The target is a MobA-like NTP transferase domain-containing protein from red algae (Rhodophyta), and the sequence here may cover only one domain. The site combines helical surface with neighbouring loops, and the binder is a 77-residue minibinder. Every structure is computed, and each verdict on binding comes from assessing a modelled interface, not from measurement.

Target sequence: MSEPPPAPFTALYLAAGLSSRFGFRVKCLQEVGRSGETLLELSVRQLLPHGVGDLVLVVSNGTYDAIHAVVGDVFLGLPVSYVFQVTPEYRKKPLGTVHALLAAEEVLSRPFLVLNGDTLYGEAALAPVCAHLTRQSGRGGDGGAGTGSDQGGVSGEGAAEACMPGYPLKDVLPRAGQVNRAIIEVGDGGQLDAIVEQYNIAMADVESGKYSGQELTSMNIFAFPLPVVAFARRKFKAWLAANATEEVAEYILSTMLNDLRGETGIGTRVVPVGSAVPLELTNPDDLAYVKNNLQLVGL

Starting binder: MSKIDEKYFKEMSELVQILKETVLAGEANDELFFSTLEETLKTYAKSDTGSPEAQYLRKEAFGLKWAYKYFFGNLGR

The target's helices supply H99, L102 and the stretch from R233 to A241, while its loops supply P88, Y90, L95, A244, T245 and E247. The binder faces them mainly with its third helix, helped by the first.

We begin with E60A and F71L in the binder's third helix. E60 rests against target T245, while F71 lies against R233, F236, K237 and L240 and makes a backbone hydrogen bond to R233. This variant is predicted to bind far less tightly than the starting design, which remains the running best. No reliable pose emerges. Both side chains shrink, so lost packing is plausible, but neither swap can be singled out.

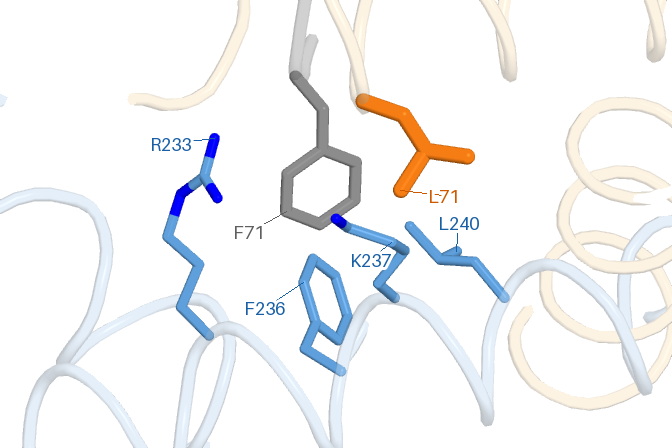
F71L overlaid on the earlier pose beside target R233, F236, K237 and L240, with the old side chain gray, the new one orange and target residues blue. Only one of the repeated predictions is pictured each time, with dashes for its possible hydrogen bonds; the discussion ignores those that don't recur across predictions.

The next candidate pairs G26D, at a loop position grazing target K237, with K69Q, in the third helix without a stable contact. Its predicted performance is on a par with the running best, so neither swap is kept. D26 still only grazes K237, forming no salt bridge, and Q69 stays out of the interface.

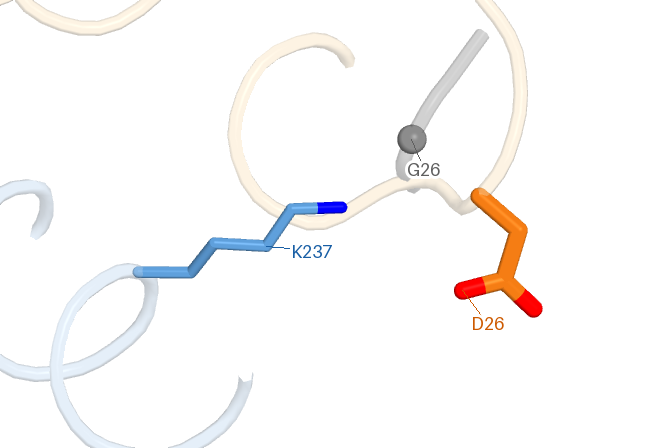
G26D beside target K237.

Then come T43I in the second helix, F62Y in the third and G76K in the tail, none replacing a residue that consistently touches the target. Predicted binding rises, and all three are carried into a new running best. I43 and Y62 make no stable contact, and K76 comes near the like-charged target R233, hardly an obvious benefit. Elsewhere, binder L24 gains packing on K237, A25 a backbone hydrogen bond to K237, and K59 packing on E247. The swaps may help indirectly, by changing how the binder sits.

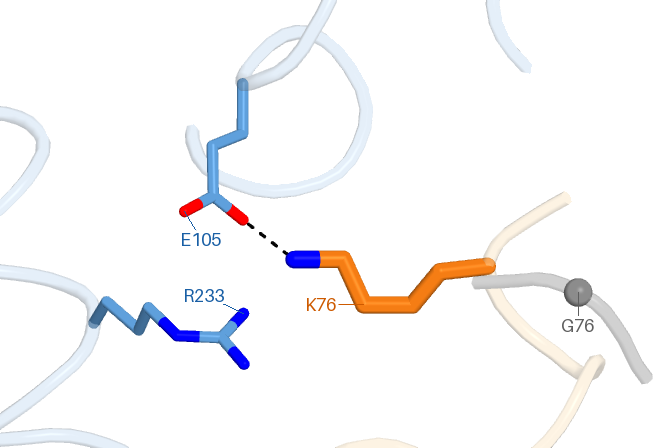
G76K near target E105 and R233, with the old binder overlaid on the new pose.

V16A and F34Y alter the first and second helices, again at positions with no lasting target contact. Carrying them, the binder is expected to attach less firmly, and they are dropped. Neither new residue engages the target, so the contacts offer no explanation; the binder's own packing may suffer.

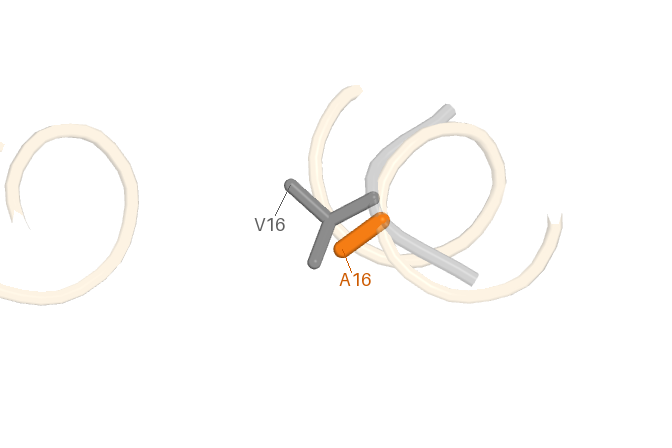
V16A, with no target residue near enough to draw.

The following candidate combines L64S and F71D. Binder L64 sits against target A241 and A244, and F71 covers the patch around F236 and L240. This pair seems strongly unfavorable to predicted binding and is set aside. The complex has no dependable pose, probably because small polar groups replace hydrophobic side chains that faced largely nonpolar surface.

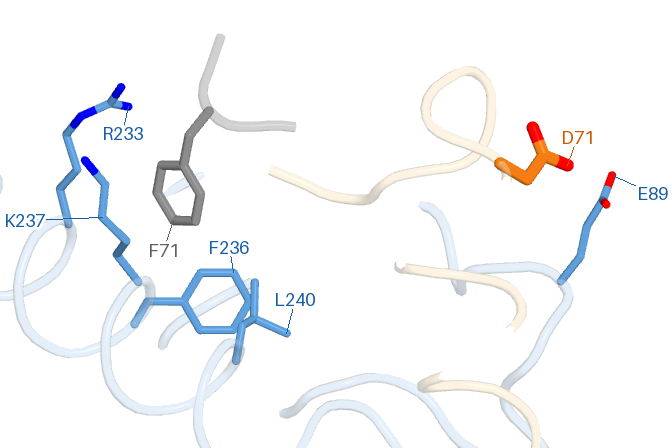
F71D overlaid on the earlier pose, with target R233, F236, K237 and L240.

Y44F and A45E change neighbours in the second helix, neither in regular contact with the target. This variant is predicted to bind more tightly than the running best, and takes its place with both swaps. F44 and E45 also stay clear of the interface, so contacts do not explain the gain. Removing a hydroxyl and adding a charge might suit the binder's fold.

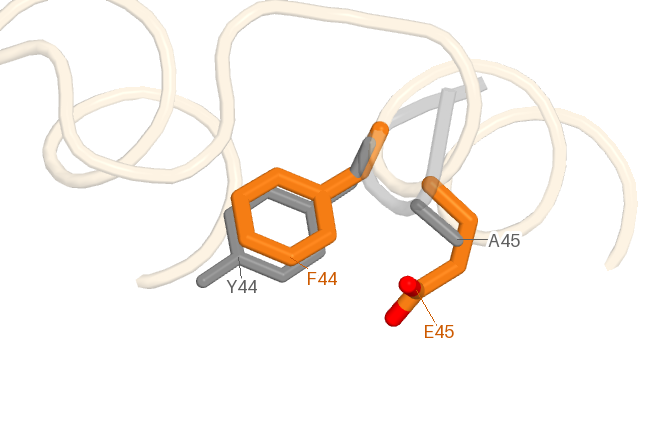
Y44F and A45E, with no target residue within drawing range.

K59L, E60K and G63K all fall in the third helix. K59 lies against target T245 and E247, forming a salt bridge with the latter; E60 touches T245; and G63 just brushes Y90 and A244. In the prediction this form performs far worse than the running best, which stands. No trustworthy pose is found. Leucine cannot keep the salt bridge, and a lysine at 63 may crowd the target, though the effects cannot be separated.

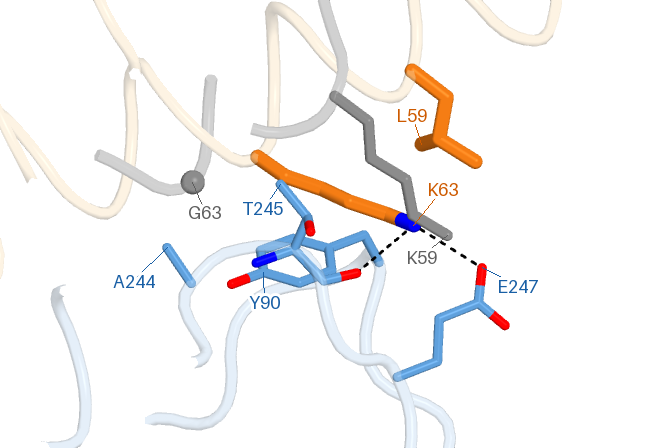
G63K and K59L with target Y90, A244, T245 and E247.

Another candidate brings A25Y, Y56L and K76Y. Binder A25, in a loop, makes the backbone hydrogen bond to target K237, Y56 leans on T245, and K76 now has no persistent contact. Modelled binding drops, and the swaps are discarded. L56 still meets T245, Y76 skims V86, and binder K20 picks up A241. However, Y25 loses the hydrogen bond and L24 no longer packs on K237, suggesting a loosened hold on that lysine.

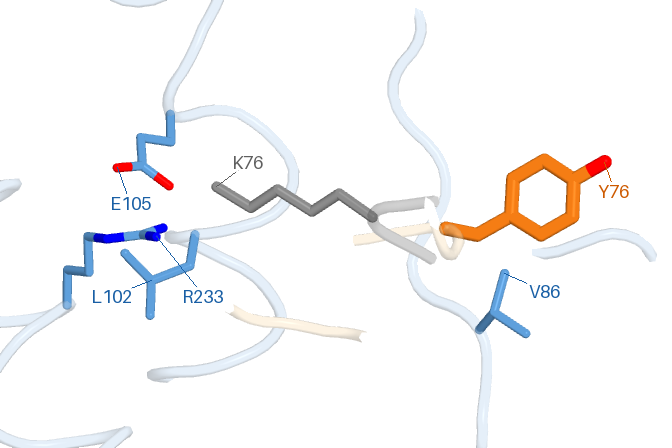
K76Y with target V86, L102, E105 and R233.

K59H and F71E change the binder's salt-bridge partner for E247 and the ring over F236 and L240. With these, the binder is predicted to attach much less firmly, and neither is retained. Yet the new contacts look attractive. H59 packs on Y90, T245 and E247 and hydrogen-bonds to the latter two, E71 forms salt bridges with R233 and K237, and K20 again reaches A241. Missing are the E247 salt bridge and position 71's packing on R233, F236 and L240. Exposed ion pairs probably repay little of the lost hydrophobic burial.

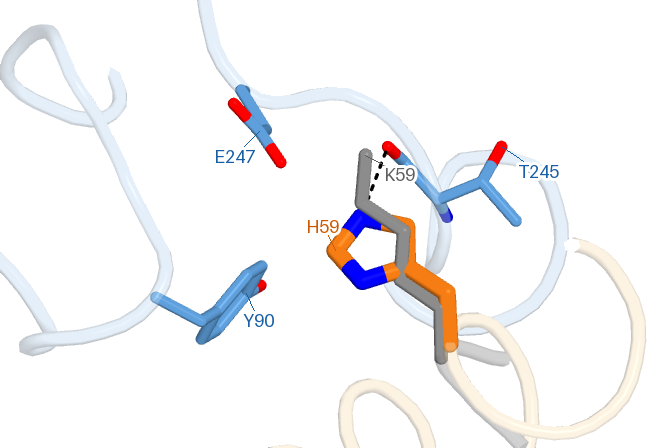
K59H with target Y90, T245 and E247.

Next are A25L, E60Q and Y70W. A25 hydrogen-bonds to target K237, E60 meets T245, and Y70, in the third helix, lies against H99 and F236. The combination appears unfavorable to computed binding and goes no further. L25 and Q60 preserve the old contacts, while W70 adds a hydrogen bond to H99 and packing on L102. These contacts do not account for the decline.

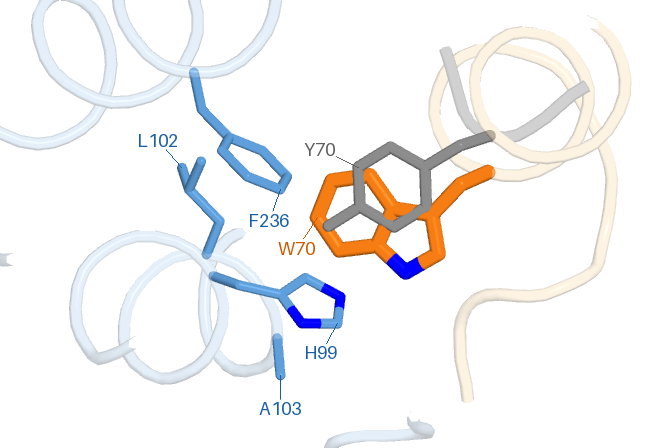
Y70W with target H99, L102, A103 and F236.

V23L, G63F and R77K follow. Binder V23, in the first helix, lightly touches K237 and A241, G63 brushes Y90 and A244, and the terminal R77 has no stable partner. This variant is expected to bind far less tightly, leaving the running best unchanged. L23 packs on K237 and A241, with a backbone hydrogen bond to K237; F63 meets R91, L240 and A244; K77 stays free. Meanwhile binder A25 loses its hydrogen bond, L64 loses A241 and W66 loses Y90. The added bulk may wedge the surfaces apart.

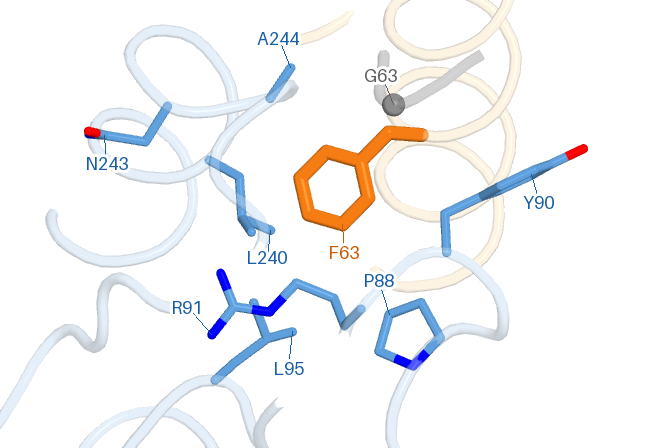
G63F among target Y90, R91, L95, L240 and A244.

K59Y and F71L revisit the binder residues that pair with E247 and cover F236 and L240. This form is predicted to perform far worse than the running best and is not adopted. Y59 only skims A244 and T245, with no salt bridge. L71 keeps the backbone bond to R233 but packs only on K237, and L24 gains a backbone bond to K237. Hydrophobicity alone may not suffice at 71 without the ring's reach.

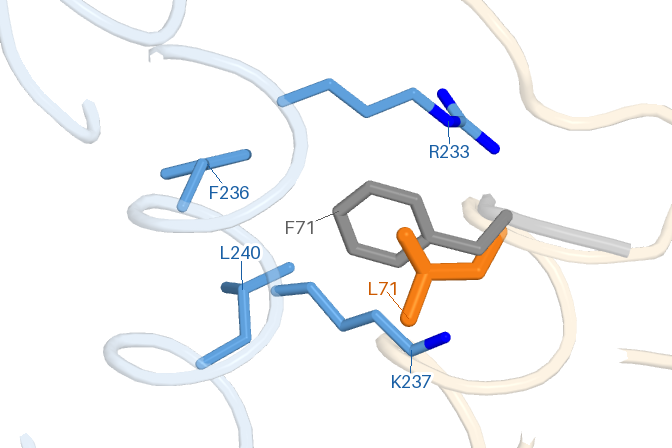
F71L with target R233, F236, K237 and L240.

L24F, L64A and F71P come together. Binder L24, in the first helix, rests on K237, A238 and A241, L64 on A241 and A244, and F71 on its patch around F236. Computed binding falls sharply, so the running best stays. The binder adopts a different pose, in which none of the new residues holds a contact. Alanine removes packing surface and proline tends to disrupt helices, so several causes are plausible.

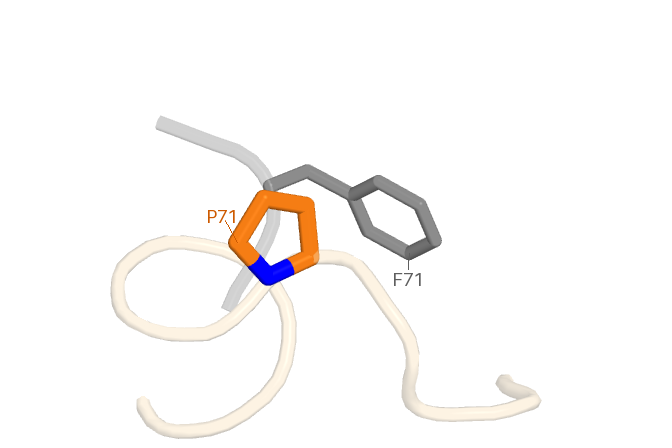
F71P, with the old binder overlaid on the new pose and no target residue close enough to draw.

L24W and Y56L replace the binder leucine on K237, A238 and A241 and the tyrosine on T245. Carrying both, the binder is expected to attach far less firmly, and they are left behind. L56 keeps T245, but W24 touches only A241, which L64 now loses. A large ring at 24 may fit poorly against this helix, though Y56L could also contribute.

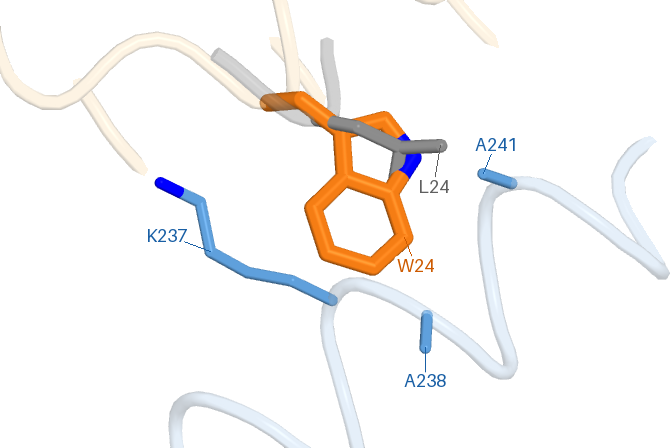
L24W with target K237, A238 and A241.

The overall best carries T43I, Y44F, A45E, F62Y and G76K. It has a confidently modelled interface and is predicted to bind far better than the start, although none of these residues holds a steady target contact.

Final binder: MSKIDEKYFKEMSELVQILKETVLAGEANDELFFSTLEETLKIFEKSDTGSPEAQYLRKEAYGLKWAYKYFFGNLKR

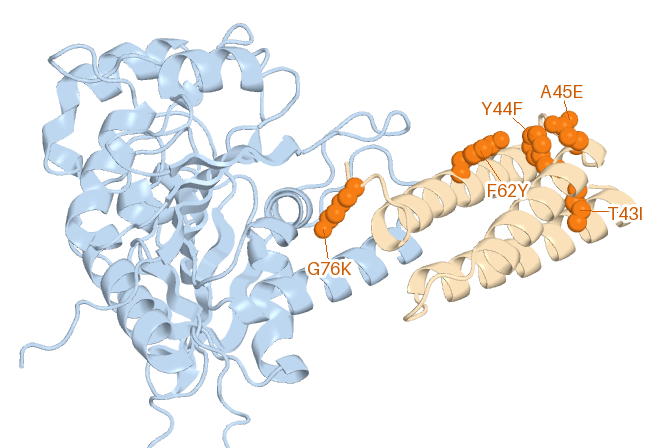
The final complex, with the target pale blue, the binder pale orange and side chains that differ from the start as orange spheres.

For this target, the predictions favor a helix presenting aromatic side chains: binder F71 over F236 and L240, Y70 against H99 and F236, and W66 against P88, Y90, L95 and L240. W66 and the small A67, which touches L240, were never varied. The predictions also favor leucines at 24 and 64 against the target's alanines, A25 placing its backbone by K237, lysine at 59 for E247, and Y56 and E60 beside T245. Since swaps always came in groups, these preferences are inferences. They argue against smaller or charged residues at 71, large rings at 24, bulk at 63 and giving up the E247 salt bridge. The modelled gains come from preserving this face while adjusting the binder around it.